Minibinder variants against a bacterial DUF2147 domain-containing protein

The starting design, a 94-residue minibinder, sat with three helices against a loop and neighbouring strands of its target, a bacterial DUF2147 domain-containing protein. All structures and shifts in binding described here came from computation, not experiment.

Target sequence: MIKSALTLSLGLLSLAAHAQMSPVGLWRSIDDESKQPKAEIRISQNAAGGLSGVVERSLQNNPNTEPNCNLCTDDRKDKPKIGMEIIRGGQQSDGKAVWEGGKILDPENGKNYSLRLTPIDGGKKLEVRGFIGAPILGRTQTWIRVQ

Starting design: SIPLSSKSNKRVKDILSQMTEFLDDEYVEKFVAEPELSKELKKLDDDPDNITIDNLKDLIKAMESALSKLKDQFPDDFIDFIKKIIDKLKEVLQ

Predicted starting complex, target first:
Amino acid sequence: MIKSALTLSLGLLSLAAHAQMSPVGLWRSIDDESKQPKAEIRISQNAAGGLSGVVERSLQNNPNTEPNCNLCTDDRKDKPKIGMEIIRGGQQSDGKAVWEGGKILDPENGKNYSLRLTPIDGGKKLEVRGFIGAPILGRTQTWIRVQ
Amino acid sequence: SIPLSSKSNKRVKDILSQMTEFLDDEYVEKFVAEPELSKELKKLDDDPDNITIDNLKDLIKAMESALSKLKDQFPDDFIDFIKKIIDKLKEVLQ
Repeated sequence: MIKSALTLSLGLLSLAAHAQMSPVGLWRSIDDESKQPKAEIRISQNAAGGLSGVVERSLQNNPNTEPNCNLCTDDRKDKPKIGMEIIRGGQQSDGKAVWEGGKILDPENGKNYSLRLTPIDGGKKLEVRGFIGAPILGRTQTWIRVQ
Repeated sequence: SIPLSSKSNKRVKDILSQMTEFLDDEYVEKFVAEPELSKELKKLDDDPDNITIDNLKDLIKAMESALSKLKDQFPDDFIDFIKKIIDKLKEVLQ
């Protein structure tokens, strides 16, 4: 009985002390060109390991911003940008803190990009790389962990 | 092979990222899927901060070859777009 209680206590302390090297969490998106915050994105993972990222709120304060994805061409066309699933799929690469094979939608232009996600800085930041065809062609944003 | 300077390396990556600005993504995807070009692009992606002069020369050659092989499948505005990208990459070698 005493040995089991000590093991549980040590396990709880270990979990509380570590930043998560995972894309799962709440993230603040930052545009790499403007350096302005755009939105808060919640990334979750299903039982099969695939990712889903949902825009929880906008951090932009422009009243003329179109609220709907009118340039989207799939099931998201004309849907509200707030609450939209913009990240779909992706799996962790074996033995690496890198998630590949997913897609990210830009709701401003309706384009879907291939996606690479890399947690960095002990899990406090997320490199979000969107690309077409080959990863070296892409651009990277760095998102800041909120949760 | 001689590595590019840090400034030139960043310039190459910036030029390549401009390829995502072409409106019709399907042409970009078809172009970079050409086997020889895909191989050269993967070499850069494997070590993107240490691109060499030979890497860049081989990439340019592969892009020119891929464009020549696939030109009949592309509209003129895409061909002109890729030629501009190639010219920018050649300027880095100068």

The target loop ran from I132 to L137 and was largely nonpolar. Binder helix 1 lay against target I132, I136 and L137, helix 2 mainly against target I132, and helix 3 against target A134 to I136. Binder E21, D25 and D45 formed salt bridges with target R139, K111 and R116, respectively. Below, residues belong to the binder unless marked as the target's.

1. L16V shortened a helix 1 leucine that rested against target I136 and L137. Predicted affinity was lower than for the starting design, which remained the current lead. Valine kept only the contact with target L137, suggesting that it was too short to span both residues.

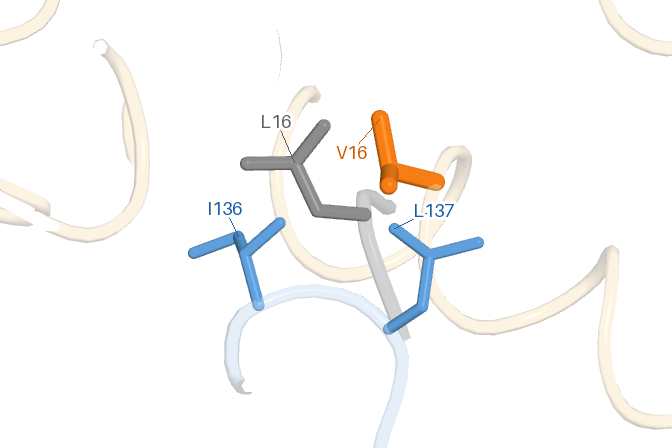
L16V beside target I136 and L137, with the old side chain in gray, the new one in orange and target residues in blue. Only one of the repeated predictions is pictured each time, with dashes for its possible hydrogen bonds; the text counts only contacts that most of the models share.

2. L44F put an aromatic ring in place of a helix 3 leucine that touched target I136. The change was predicted to weaken binding. F44 only grazed that isoleucine and L41 lost contact with it, while D45 traded its salt bridge for packing and a hydrogen bond to the backbone of target I136. In this design, the ring may have altered how helix 3 sat.

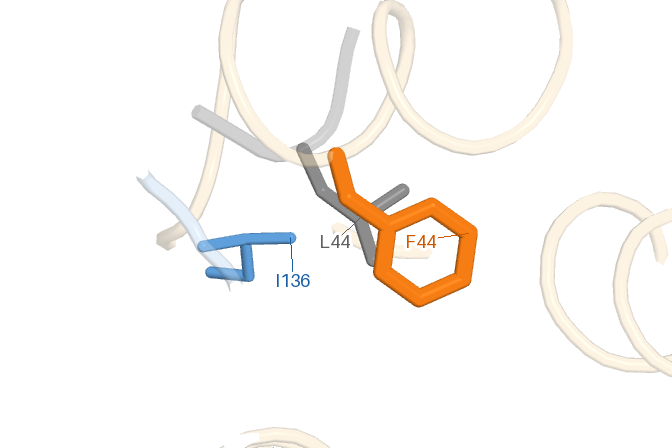
L44F with target I136.

3. F22W enlarged a residue in the loop after helix 1 that only brushed target K111. It was predicted to be tolerated, with no advantage, and was not kept. W22 made no consistent contact with the target, which probably explains the lack of effect.

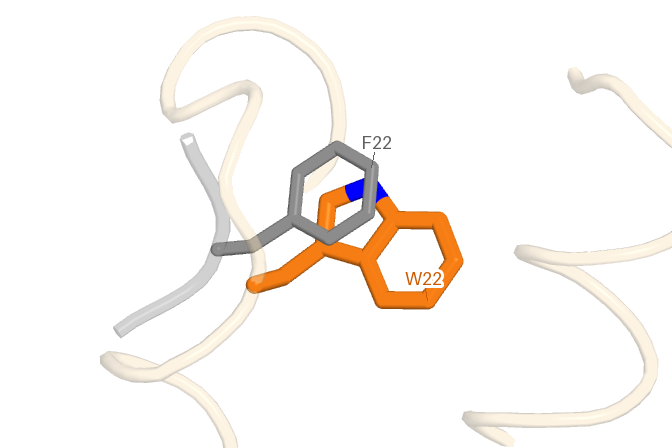
F22W, with no target residue near enough to be drawn.

4. D45E lengthened the helix 3 aspartate that paired with target R116 and lay against target P135. Predicted affinity was about the same, and the current lead stood. E45 touched target P135 and I136 but made no salt bridge, and T20 lost contact with target L137. Either that charge pair contributed little or the new packing made up for it.

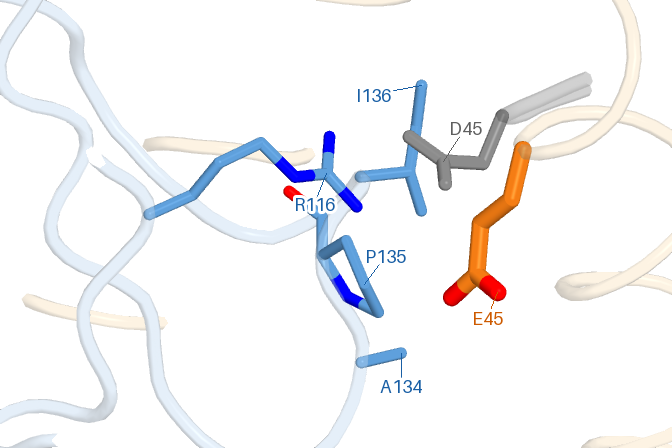
D45E with target R116, A134, P135 and I136.

5. T20I+E21Q+L23I+D25S altered the junction of helices 1 and 2. T20 had touched target I132 and L137, E21 had paired with target R139, and D25 had met target K111 and I132, while L23 had no regular partner. The mutant was expected to leave affinity much as it was and was set aside. I20 additionally reached target Y113, G138 and R139, but both salt bridges disappeared, and L41 moved from target A134 and I136 to L137. Gains and losses may have cancelled.

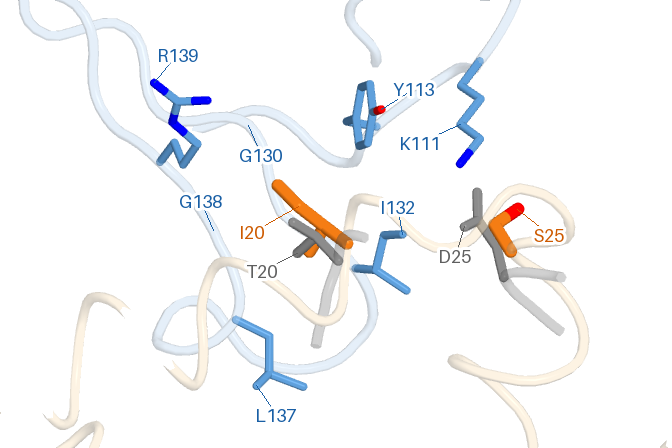
T20I and D25S with target K111, Y113, I132, L137 and R139 among the surrounding residues.

6. T20V replaced the hydroxyl of the threonine beside target I132 and L137 with a methyl group. Predicted binding hardly moved, so threonine stayed. V20 lay against target Y113 and I132 and made a backbone hydrogen bond to target K111. Making this side chain nonpolar without enlarging it apparently offered little.

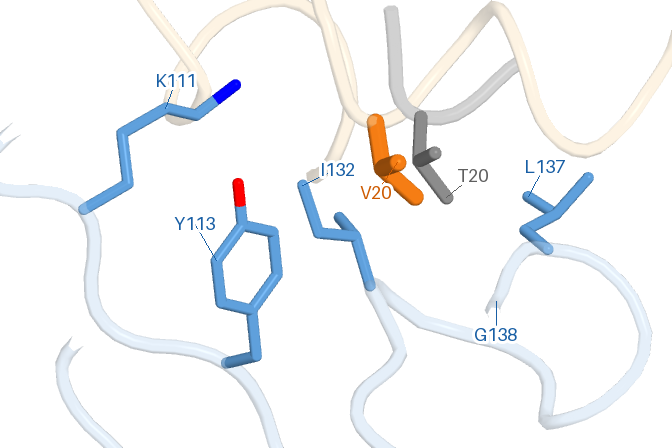
T20V with target K111, Y113, I132, L137 and G138.

7. T20S+D25I+V28F+L44F changed three residues that touched target I132, including the partner of target K111, along with the leucine on target I136. The combination was predicted to be severely damaging. The mutant could not be placed reliably on the target, so its contacts were unknown. L44F had been unfavorable alone and may have contributed, but the shares of the four changes could not be separated.

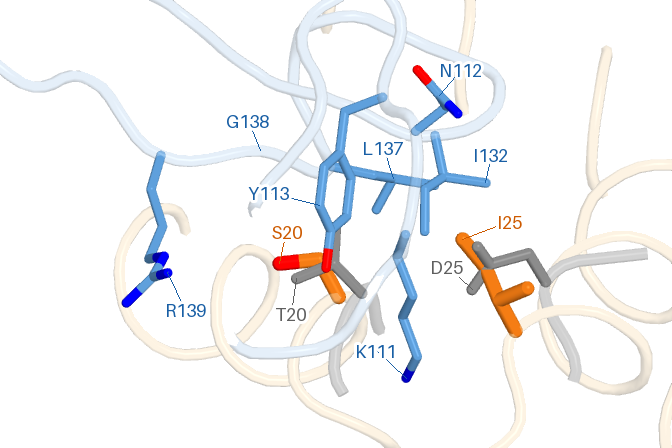
D25I and T20S near target K111, N112, Y113, I132 and L137 to R139.

8. L44K introduced a positive charge where leucine met target I136. This was expected to reduce affinity sharply. No dependable binding arrangement emerged. A likely reason is the cost of stripping water from a charged group next to a nonpolar side chain that cannot compensate for it.

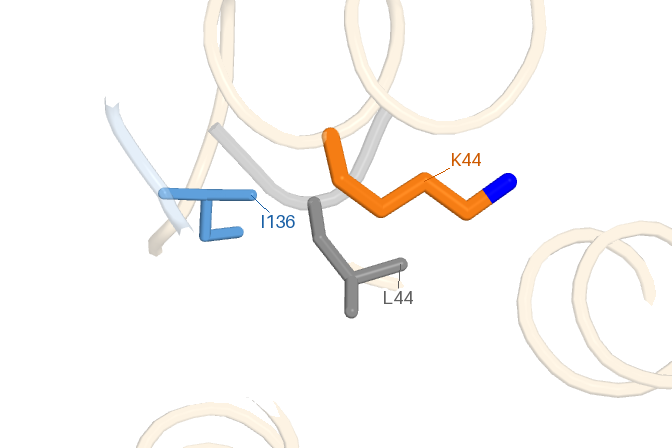
L44K with target I136.

9. L16Y placed a large, hydroxyl-bearing ring at the position spanning target I136 and L137. Predicted affinity was far lower than for the current lead. The binder's position on the target became uncertain, perhaps because the rigid ring did not fit the space that leucine had filled.

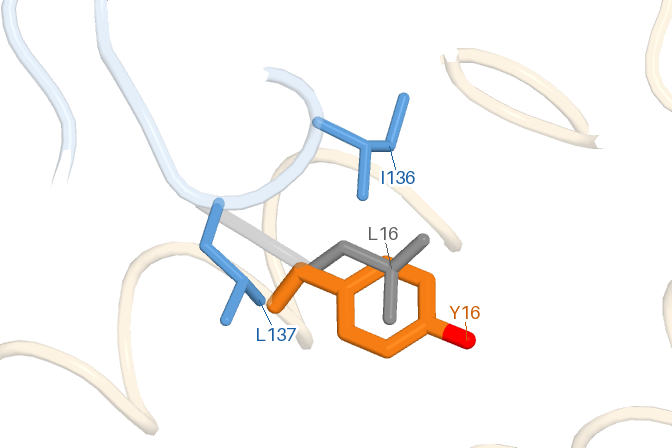
L16Y with target I136 and L137.

10. L16F+E29R+V32E+L41K involved all three contacting helices. L16 had touched target I136 and L137, E29 target I132, V32 target G133 and L137, and L41 target A134 and I136. Together the changes were predicted to weaken binding greatly. The modelled complex was too uncertain to interpret. Charges at 32 and 41 would plausibly suit the nonpolar loop poorly, although no change was isolated.

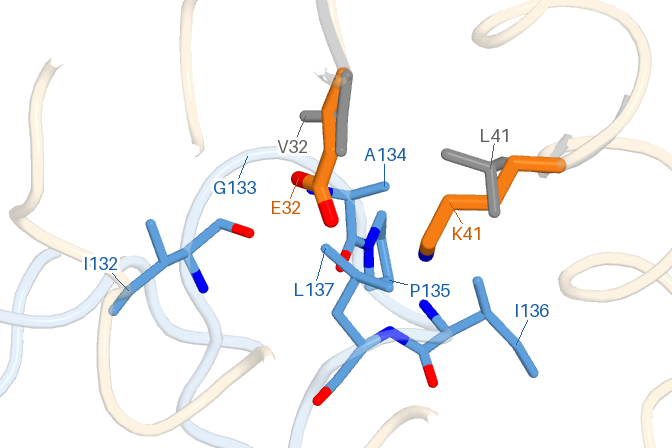
V32E and L41K, laid onto the earlier design's pose, with target I132 to L137.

11. M19E+D25A+L41K+D45K put charges on M19, which touched target L137, and L41, which touched target A134 and I136. It also removed the acidic partners of target K111 and R116. A large drop in affinity was predicted, leaving the starting design as the current lead. There was no trustworthy placement to inspect. Buried charge, lost salt bridges and repulsion between K45 and target R116 could each have played a part.

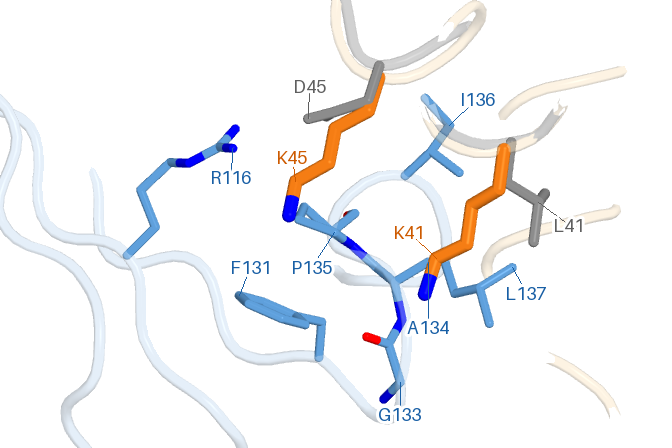
L41K and D45K, laid onto the earlier design's pose, with target R116, F131 and G133 to L137.

12. L16R gave a long, charged side chain to the position against target I136 and L137. The change was expected to reduce affinity. R16 still touched target I136 but no longer reached L137. Its flexible stem may have supplied some packing while substituting poorly for a branched, nonpolar tip.

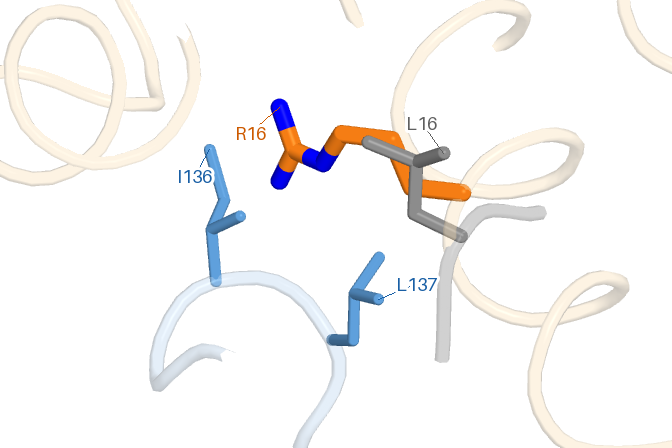
L16R with target I136 and L137.

13. M19F exchanged the helix 1 methionine on target L137 for an aromatic residue. It was predicted to strengthen binding greatly, and the mutant became the current lead. F19 touched the same target leucine, which L41 now also reached, while T20 shifted from target L137 to G138. The contacts alone did not explain so large an effect, though a broad, rigid ring may cover the leucine more snugly than flexible methionine does.

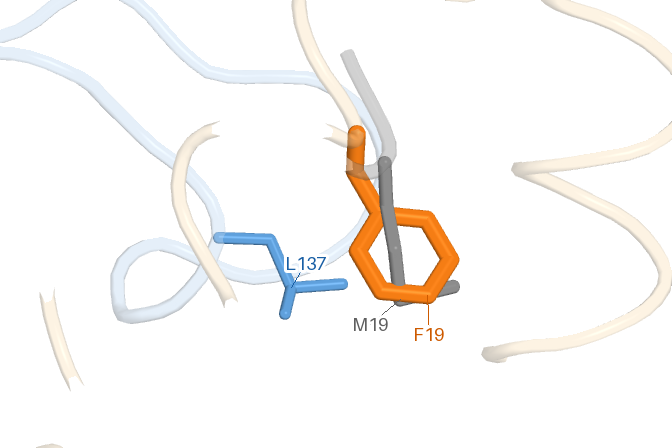
M19F with target L137.

14. T20L+E21D+L23P+D25Q was made on top of M19F. In that design, T20 touched target Y113 and G138 and formed hydrogen bonds with target K111 and R139. E21 paired with target R139, L23 grazed target K111, and D25 paired with that lysine and touched target I132. The set was predicted to be advantageous, and all four changes joined the current lead. L20 lay across target Y113, F131, I132, G138 and R139, D21 preserved the salt bridge, and P23 remained peripheral. Q25 rested against target K111 and I132, with a hydrogen bond to the backbone of target N112 in place of the charge pair. Broader packing with polar contacts retained may explain the gain, but no single change could be credited.

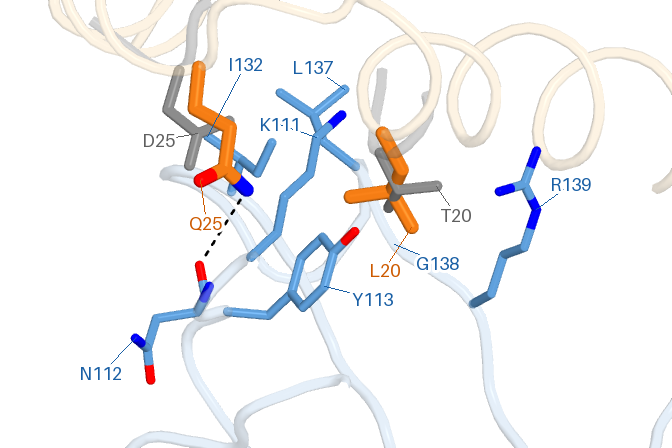
T20L and D25Q with target K111, N112, Y113, I132 and L137 to R139.

15. L44Y replaced the leucine on target I136 with tyrosine. Predicted affinity was close to that of the current lead, and leucine was retained. Y44 kept the contact, and D45 exchanged its hydrogen bond to target I136 for a backbone hydrogen bond with target R116. K13 lost contact with target I136, and L41 with target A134. A ring could apparently fit here, and the contrast with L44F might reflect either the hydroxyl or the changed background.

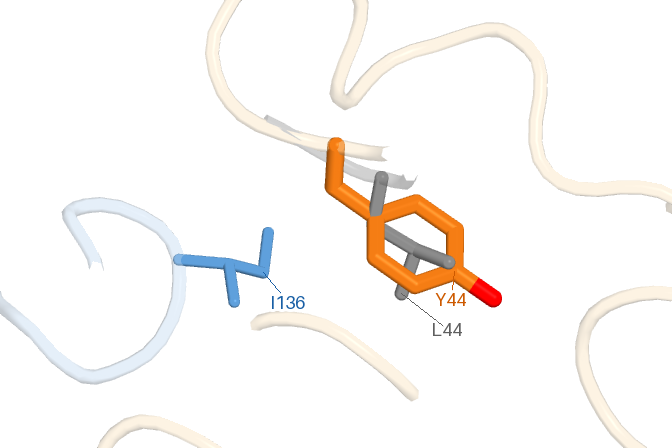
L44Y with target I136.

16. S17W put a bulky ring system in place of the small helix 1 serine beside target R139. The change was predicted to be highly damaging and was dropped. W17 touched target G138 and R139, but D21 lost its salt bridge, L16 lost target I136, and L41 lost target A134. Tryptophan probably crowded the arginine and disturbed packing further along the interface.

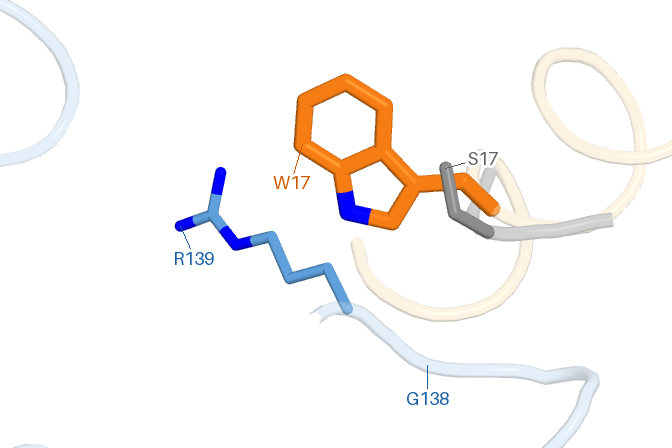
S17W with target G138 and R139.

The best design overall was mutant 14, carrying M19F+T20L+E21D+L23P+D25Q. Its predicted affinity was far higher than that of the starting design, and its interface was modelled with confidence.

Final design: SIPLSSKSNKRVKDILSQFLDFPDQEYVEKFVAEPELSKELKKLDDDPDNITIDNLKDLIKAMESALSKLKDQFPDDFIDFIKKIIDKLKEVLQ

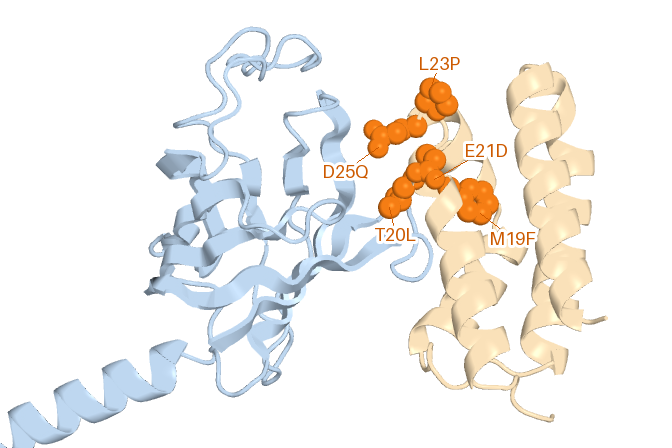
The whole final complex, with the target in pale blue, the binder in pale orange and side chains that differ from the start as orange spheres.

For this target, the predictions favored well-fitted nonpolar side chains around target I132, I136 and L137. The clearest preferences were phenylalanine at binder position 19 and leucine at 16. Position 44 suited leucine and, in the final background, accepted tyrosine. V28, V32 and L41 completed the nonpolar surface, although they were varied only in combinations. Against the target's strands, the predictions favored L20, D21, P23 and Q25 as a group, which supplied wide packing, an acidic partner for target R139 and a hydrogen bond to target N112. They argued against a bulky replacement for the small S17, shorter or aromatic residues at 16, and charge at 16 or 44, and probably also at 19, 32 and 41.